# Mutations in a minibinder against the Clp protease proteolytic subunit

The target is the ATP-dependent Clp protease proteolytic subunit from Gammaproteobacteria.

Target sequence: MSYSGERDNFAPHMALVPMVIEQTSRGERSFDIYSRLLKERVIFLTGQVEDHMANLIVAQMLFLEAENPEKDIYLYINSPGGVITAGMSIYDTMQFIKPDVSTICMGQAASMGAFLLTAGAKGKRFCLPNSRVMIHQPLGGYQGQATDIEIHAREILKVKGRNE

Starting binder sequence: MSIEEIDDRLDEVVDEIIALNRGIEDKADKLPGMSDEEKRRTRREIYELIEKLYERWIRLQALFAELEEELRRQ

The two are predicted to dock like this:
């Protein structure tokens, strides 16, 4: 159940008026902590990629661009994948905005999660050697840390007509 | 654990995550100027920091769960 009129986690609201000062409530403490991380330009993509999460991440990236278009954004990924169209909205935003987005896998990056990992700025993509990086059909699976994996995944997607 | 203690632990973990992220940033910024051997060593250091950050992320989620449980008891 998405909701809470008092503390709105709804992505459009968060995108329009990011706030760092919060009132006392359990939801406000979580909001405060993630706002402090956002101030450090840190975004967490954890769990299934779906429309609500994607809208939030897109809003956070646009906010950070507006705050400083020259500083990197750090996207930490721990995701089994999810809805392709939601993931593509994140991908398109990563390519659209001026700041480089550094992608860092913590835990797993599979399917859409792995795709977003490879969408990070060249030379700024990191994955633990033992992390589970899996790109499902048609891209196949990736293991480890090689920058060449990022290049090849991007070329594969261009062949399929995604993001020339 | 009291709500106050949970809040203190949350602040500590967030500070640690921020410090780890800054450490990763600092090392990554230096990679382009390094020899191949230095790059491999520095990448290992970066991976160690990422692993520590992931451990902090897990702890952060556990503290959120504990906070939610404690608030429910009030």
């Amino acid at each position: 159940m998405s909701y809470s009129g008092e503390r709105d986690n709804f992505a459009p609201h968060m995108a329009l008026v990011p706030m760092v000062i919060e009132q006392t409530s359990r939801g406000e403490r979580s909001f405060d902590i993630y706002s402090r991380l956002l101030k450090e330009r840190v975004i967490f993509l954890t769990g299934q990629v779906e429309d609500h999460m994607a809208n939030l991440i897109v809003a956070q990236m646009l906010f950070l661009e507006a705050e400083n278009p020259e500083k990197d954004i750090y996207l930490y990924i721990n995701s089994p994948g999810g809805v392709i169209t939601a993931g593509m909205s994140i991908y398109d935003t990563m390519q659209f905005i001026k700041p480089d987005v550094s992608t860092i896998c913590m835990g797993q990056a599979a399917s859409m999660g792995a795709f977003l990992l490879t969408a990070g700025a060249k030379g700024k993509r990191f994955c633990l050697p033992n992390s589970r990086v899996m790109i499902h059909q048609p891209l196949g699976g990736y293991q480890g840390q090689a920058t060449d994996i990022e290049i090849h995944a991007r070329e594969i997607l261009k062949v399929k007509g995604r993001n020339e | 654990m009291s709500i106050e203690e949970i809040d203190d632990r949350l602040d500590e973990v967030v500070d640690e995550i921020i410090a780890l992220n800054r450490g990763i940033e600092d090392k990554a910024d230096k990679l382009p100027g390094m020899s191949d051997e230095e790059k491999r060593r520095t990448r290992r250091e970066i991976y160690e920091l990422i692993e520590k950050l992931y451990e902090r992320w897990i702890r952060l989620q556990a503290l959120f769960a504990e906070l939610e449980e404690e608030l429910r008891r009030q």

All structures and binding outcomes are predictions from modeled target–binder complexes, not measurements.

## D11->E, E51->L, L53->Y

The predicted affinity of the D11->E, E51->L, L53->Y variant sinks far below that of the starting design, the initial reference. In the reference, binder D11 forms salt bridges with target R29 and R36, E51 grazes target L128, and L53 rests on target Y76. The variant cannot be placed reliably, so its contacts offer no explanation.

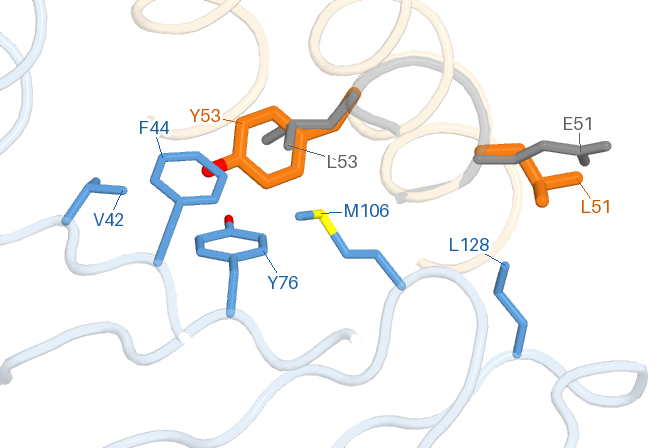
L53->Y and E51->L are overlaid on the earlier pose near target F44, Y76 and L128, with old side chains gray, new ones orange and target residues blue. In every panel, a dashed line is a polar contact in that particular model; a bond that most other predictions lack is treated as absent in the text.

## L10->V, L60->R, E68->S

Together, L10->V, L60->R and E68->S are predicted to make the binder hold less tightly. Binder V10 still meets target I33, but R60 leaves I33 to hydrogen-bond with target Y34, which loses its bond to binder Q61. S68 gives up a faint contact with target R26, and binder F64 and L67 lose some packing. The new hydrogen bond apparently does not offset these losses.

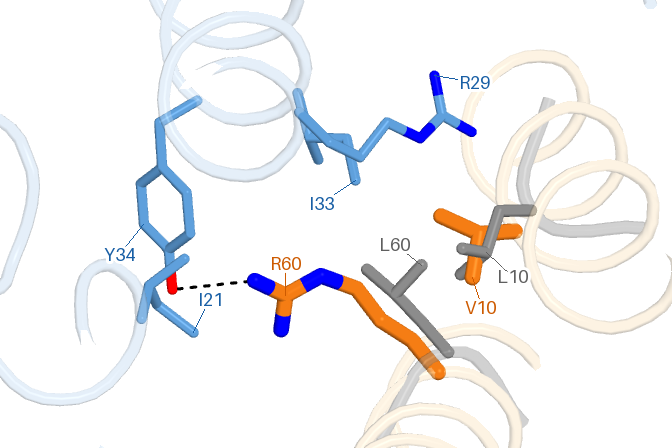
L60->R and L10->V are shown with target R29, I33 and Y34.

## L31->I, Y47->F

For L31->I with Y47->F, the computed consequence for complex formation is a loss. Binder L31 lies against target F126, whereas I31 has no stable contact, perhaps because its earlier branching fits the ring poorly. Binder F47 keeps target P129 but loses C127. The two effects are not separated.

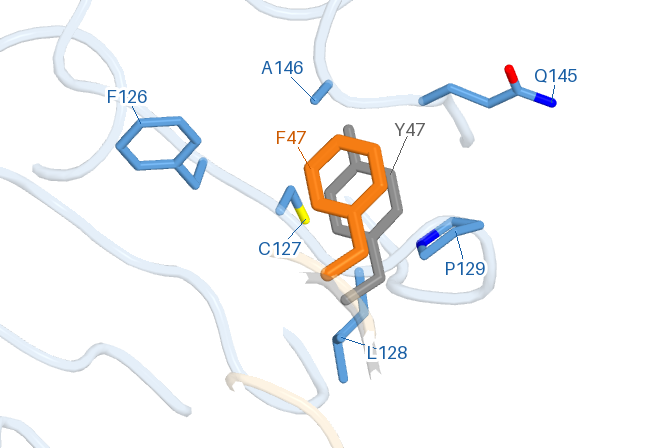
Y47->F is shown with target F126, C127, L128 and P129.

## N21->A, E51->R, W57->Y

The modeled affinity of the N21->A, E51->R, W57->Y variant falls far below the reference, and no dependable pose emerges. Alanine cannot reproduce the hydrogen bond from binder N21 to target Y76. The other mutations reverse a charge beside target L128 and shrink the ring facing target Y34, F44, T46 and M106, so the cause is unresolved.

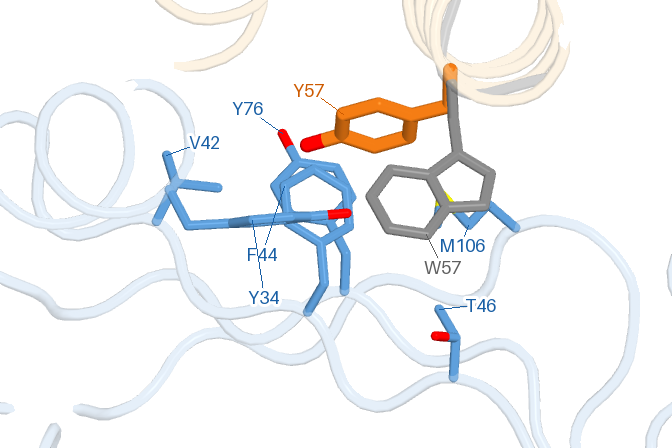
W57->Y is overlaid on the earlier pose near target Y34, F44, T46 and M106.

## N21->A, Y47->A

Combining N21->A and Y47->A is expected to make the binder attach much less tightly. In the reference, binder N21 contacts target V42 and Y76, and binder Y47 covers target C127 and P129. The variant's placement is uncertain. Both variants carrying N21->A fare badly, which suggests, without isolating it, that the bond to target Y76 matters.

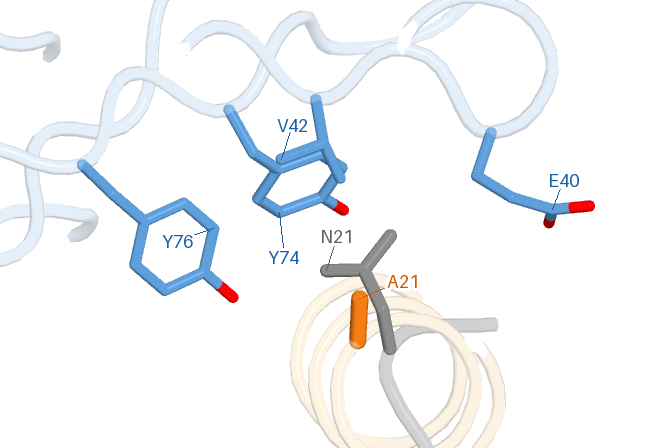
N21->A is shown with target V42, Y74 and Y76.

## I46->V, I50->Y, Y54->R

The predicted result of I46->V, I50->Y and Y54->R is a large loss of binding. The original residues, all on the binder's second helix, meet target F126, I104/L128 and M106/G107, respectively. Added bulk and charge may suit this largely nonpolar surface poorly, although there is no reliable pose to confirm it.

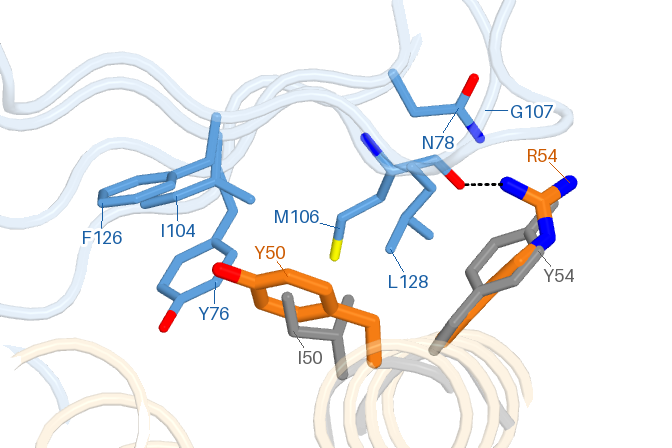
I50->Y and Y54->R are shown with target I104, M106, G107 and L128.

## W57->H, L60->Y, F64->Y, E68->Y

The computed affinity of the W57->H, L60->Y, F64->Y, E68->Y variant stays about level with the reference, which is retained. The binder shifts: H57 keeps target F44, T46 and M106, Y60 moves from target I33 to L37, and Y64 and Y68 reach target L16, V17 and M19. Binder Y64 also bonds to the backbone of target S30. These gains may balance the hydrogen bonds lost by binder D7 and Q61.

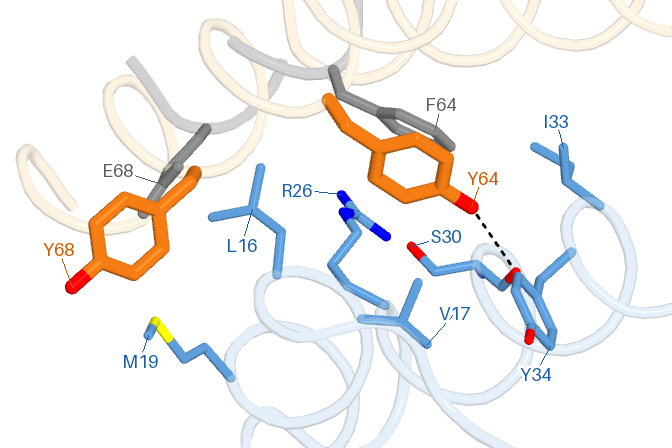
F64->Y and E68->Y are shown with target L16, V17, M19 and S30.

## V14->L, D26->A, A28->S, W57->Y

Together, V14->L, D26->A, A28->S and W57->Y are predicted to tighten binding, and this variant becomes the reference. Binder Y57 gives up target Y34 but stays against F44, T46 and M106, adding a hydrogen bond to T46. Tyrosine plausibly suits a nonpolar patch that contains a hydroxyl group.

Binder L14 meets the same target residues as valine (I33, R36 and L37) and may fill the space better. S28 remains on target F126, and binder position 26 has no stable contact before or after. The gain comes despite lost interactions at binder I17 and E25, and cannot be assigned to one mutation.

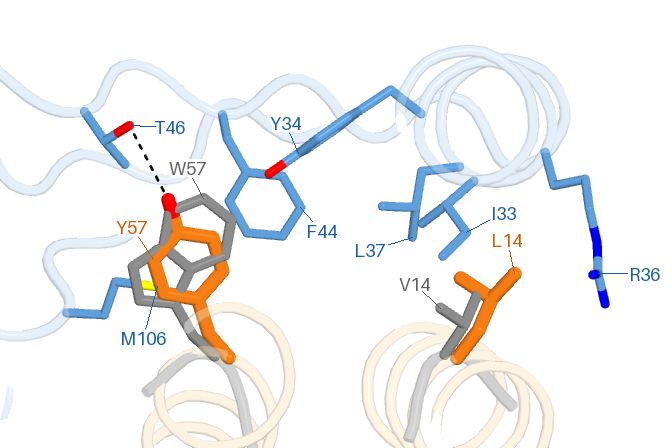
W57->Y and V14->L are shown with target I33, L37, F44, T46 and M106.

## L14->M, I18->Y

For L14->M with I18->Y, the modeled consequence is a large loss of binding. Binder L14 and I18 sit a turn apart, facing the target helix from I33 to E40. Larger side chains may crowd this junction, but the variant's pose is too uncertain to tell.

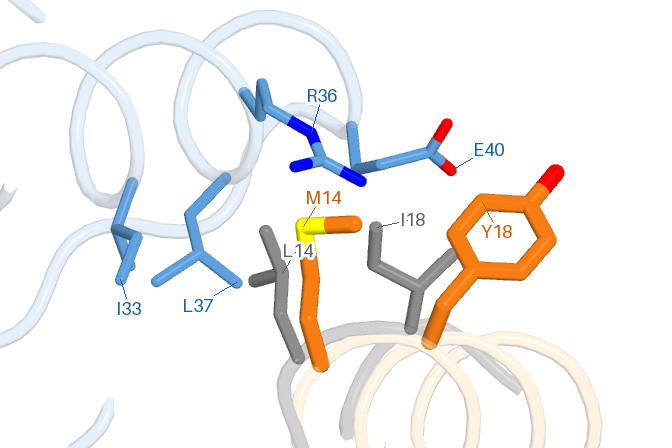
L14->M and I18->Y are overlaid on the earlier pose near target I33, R36, L37 and E40.

## E25->A, L53->M

The predicted affinity of the E25->A, L53->M variant rises above the reference, and both mutations are carried forward. Binder A25 keeps target Y74 but gives up a salt bridge with target K71. Binder M53 meets target Y76, where leucine also reached F44, and binder Q61 loses its bond to target Y34. These contact changes do not explain the improvement.

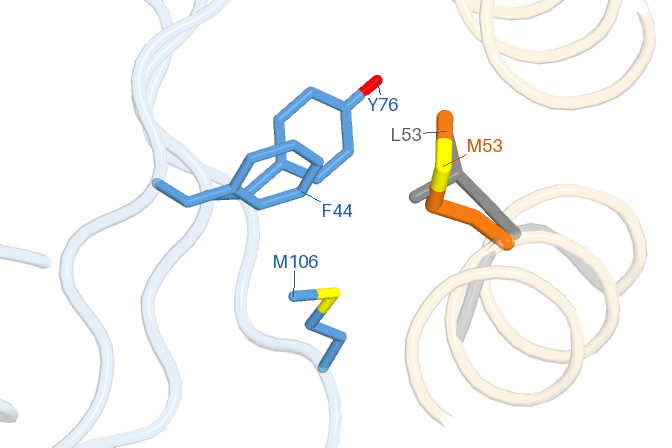
L53->M is shown with target F44, Y76 and M106.

## I24->S, Y47->F, F64->Y

With I24->S, Y47->F and F64->Y, the binder is expected to hold much less tightly. Binder position 24 loses target Y76, position 47 loses target L128, and L60 loses target I33. Binder Y64 keeps its packing and adds a hydrogen bond to target S30, which seemingly fails to compensate.

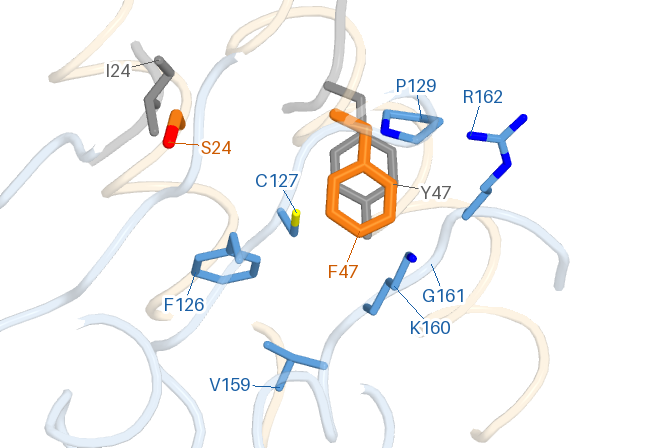
Y47->F and I24->S are shown with target F126, C127 and P129.

## R43->Q, I46->K, Y47->H, F64->V

The computed effect of R43->Q, I46->K, Y47->H and F64->V on complex formation is a large loss. Binder R43 bonds to the backbone of target R125 and lies against F126, whereas Q43 does neither. K46 brings a charge to target F126, which also loses binder L31. H47 retains only target P129, and V64 scarcely reaches target I33. Weaker packing at both ends of the interface is a plausible cause.

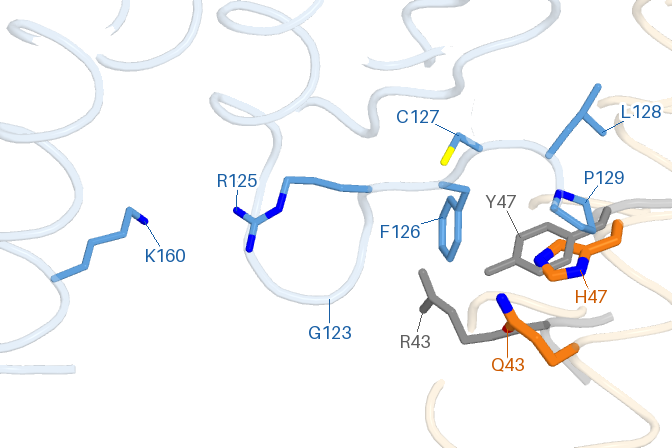
Y47->H and R43->Q are shown with target R125, F126 and P129.

## R40->I, R43->L, I50->L, M53->W

The modeled affinity of the R40->I, R43->L, I50->L, M53->W variant drops far below the reference, without a trustworthy pose. Binder R40 is peripheral, but leucine cannot replace the hydrogen-bonding side chain of binder R43. Reshaping binder I50 against target I104, M106 and F126, or placing tryptophan against target Y76, could also spoil the fit.

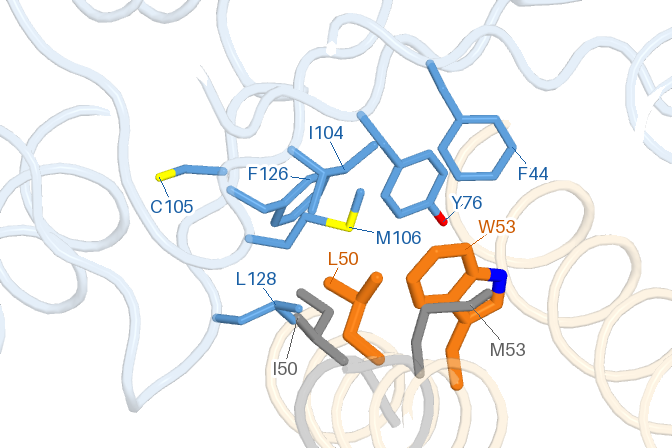
I50->L and M53->W are shown with target Y76, I104, M106 and F126.

## I17->M, Y47->A, E68->D

Together, I17->M, Y47->A and E68->D are predicted to make the binder hold more tightly, and this variant becomes the reference. Binder M17 settles against target L37 and F44, which isoleucine only brushes. Binder D68 adds a salt bridge to the existing contact with target R26. Binder R43 gains a bond to the backbone of target G123, and Q61 regains target Y34.

Meanwhile, binder A47 keeps only target P129, and D15 loses its salt bridge with target R36. Longer nonpolar reach and better charge pairing may outweigh these losses. The ring at binder position 47 appears dispensable here, though its removal is not shown to help.

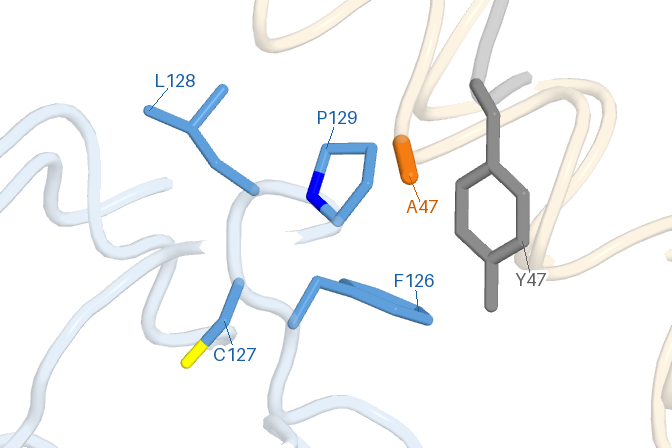
Y47->A is shown with target F126, C127, L128 and P129.

## L14->M, I24->A, Y57->A, L60->K

For L14->M, I24->A, Y57->A and L60->K, the predicted consequence is a large loss of binding. Binder M14 keeps leucine's partners, and A24 loses only marginal contacts. A57, however, loses target F44 and the bond to T46, and K60 only skims target I33. Emptying the space the ring occupied and putting a charge beside a nonpolar residue probably both contribute.

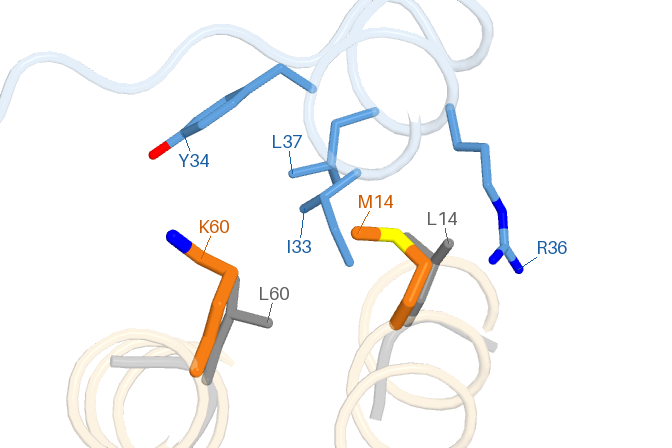
L14->M and L60->K are shown with target I33, Y34, R36 and L37.

## D11->Y, I18->A, R72->H

The computed affinity of the D11->Y, I18->A, R72->H variant falls below the reference. Binder Y11 trades salt bridges with target R29 and R36 for a hydrogen bond to target D32 and packing against I33 and R36. Binder A18 still meets target E40, and position 72 remains without a stable contact. The lost charge pairing is the likeliest explanation.

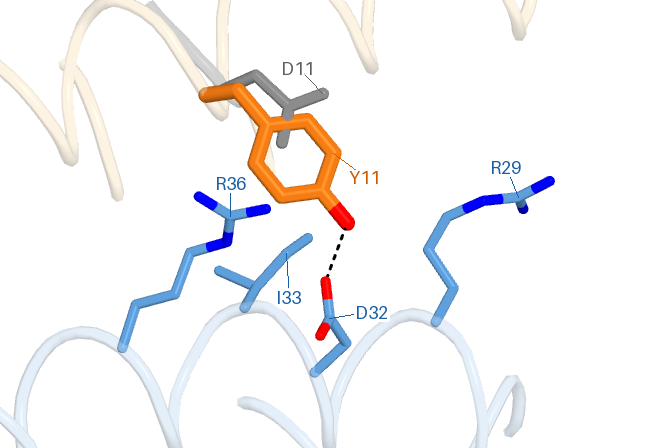
D11->Y is shown with target R29, D32, I33 and R36.

## L14->W, I18->Y, Y57->I

With L14->W, I18->Y and Y57->I, the binder is expected to attach far less tightly. Binder W14 and Y18 bond to the backbone of target I33 and R36, respectively, but binder D7, L10 and D11 each lose an interaction with target R29. Binder I57 keeps target F44 and M106 but cannot bond to T46. The bulky rings may displace the first helix, compounding that loss.

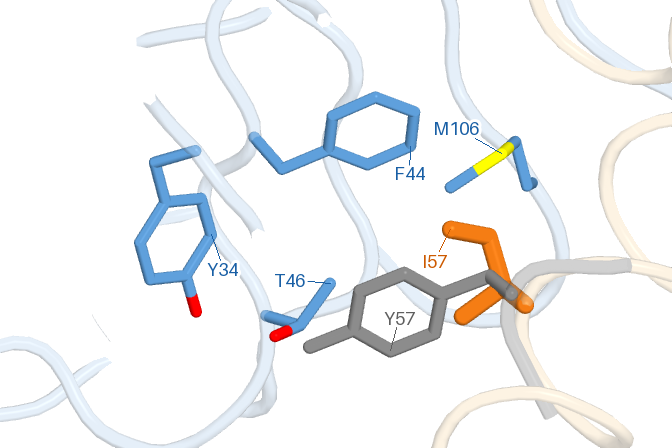
Y57->I is shown with target Y34, F44, T46 and M106.

## Final design

The best design combines V14->L, I17->M, E25->A, D26->A, A28->S, Y47->A, L53->M, W57->Y and E68->D. Its predicted binding is far better than that of the starting design, and its interface is modeled with confidence.

Final binder sequence: MSIEEIDDRLDEVLDEMIALNRGIAAKSDKLPGMSDEEKRRTRREIAELIEKMYERYIRLQALFAELDEELRRQ

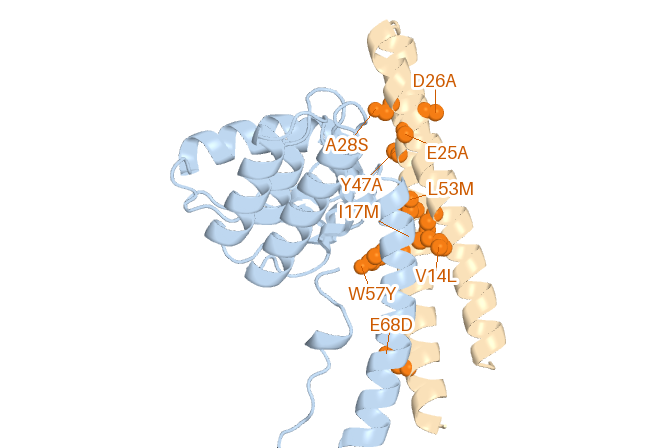
The final complex is shown with the target pale blue, the binder pale orange and side chains that differ from the start as orange spheres.

## What the predictions favor

Because every variant combines mutations, preferences at single positions are inferences. At the center, the predictions favor nonpolar binder residues L14, M17, L60 and F64 over target I33, L37 and F44. Binder position 57 suits an aromatic ring, with tyrosine also bonding to target T46. Binder N21 supplies an amide for target Y76, with the flexible M53 alongside.

At one end, target R26, R29 and R36 favor acidic partners, provided by binder D68, D7 and D11. At the other, target I104, M106, F126 and L128 favor packing by binder L31, I46, I50 and Y54, while binder R43 bonds to the target backbone. Alanine is tolerated at binder positions 25, 26 and 47.

The predictions disfavor variants with bulky aromatics at binder positions 14, 18, 50 or 53, positive charges at 46, 54 or 60, or alanine at 21 or 57. New hydrogen bonds generally do not rescue a variant that also gives up established packing or the salt bridges of binder D11.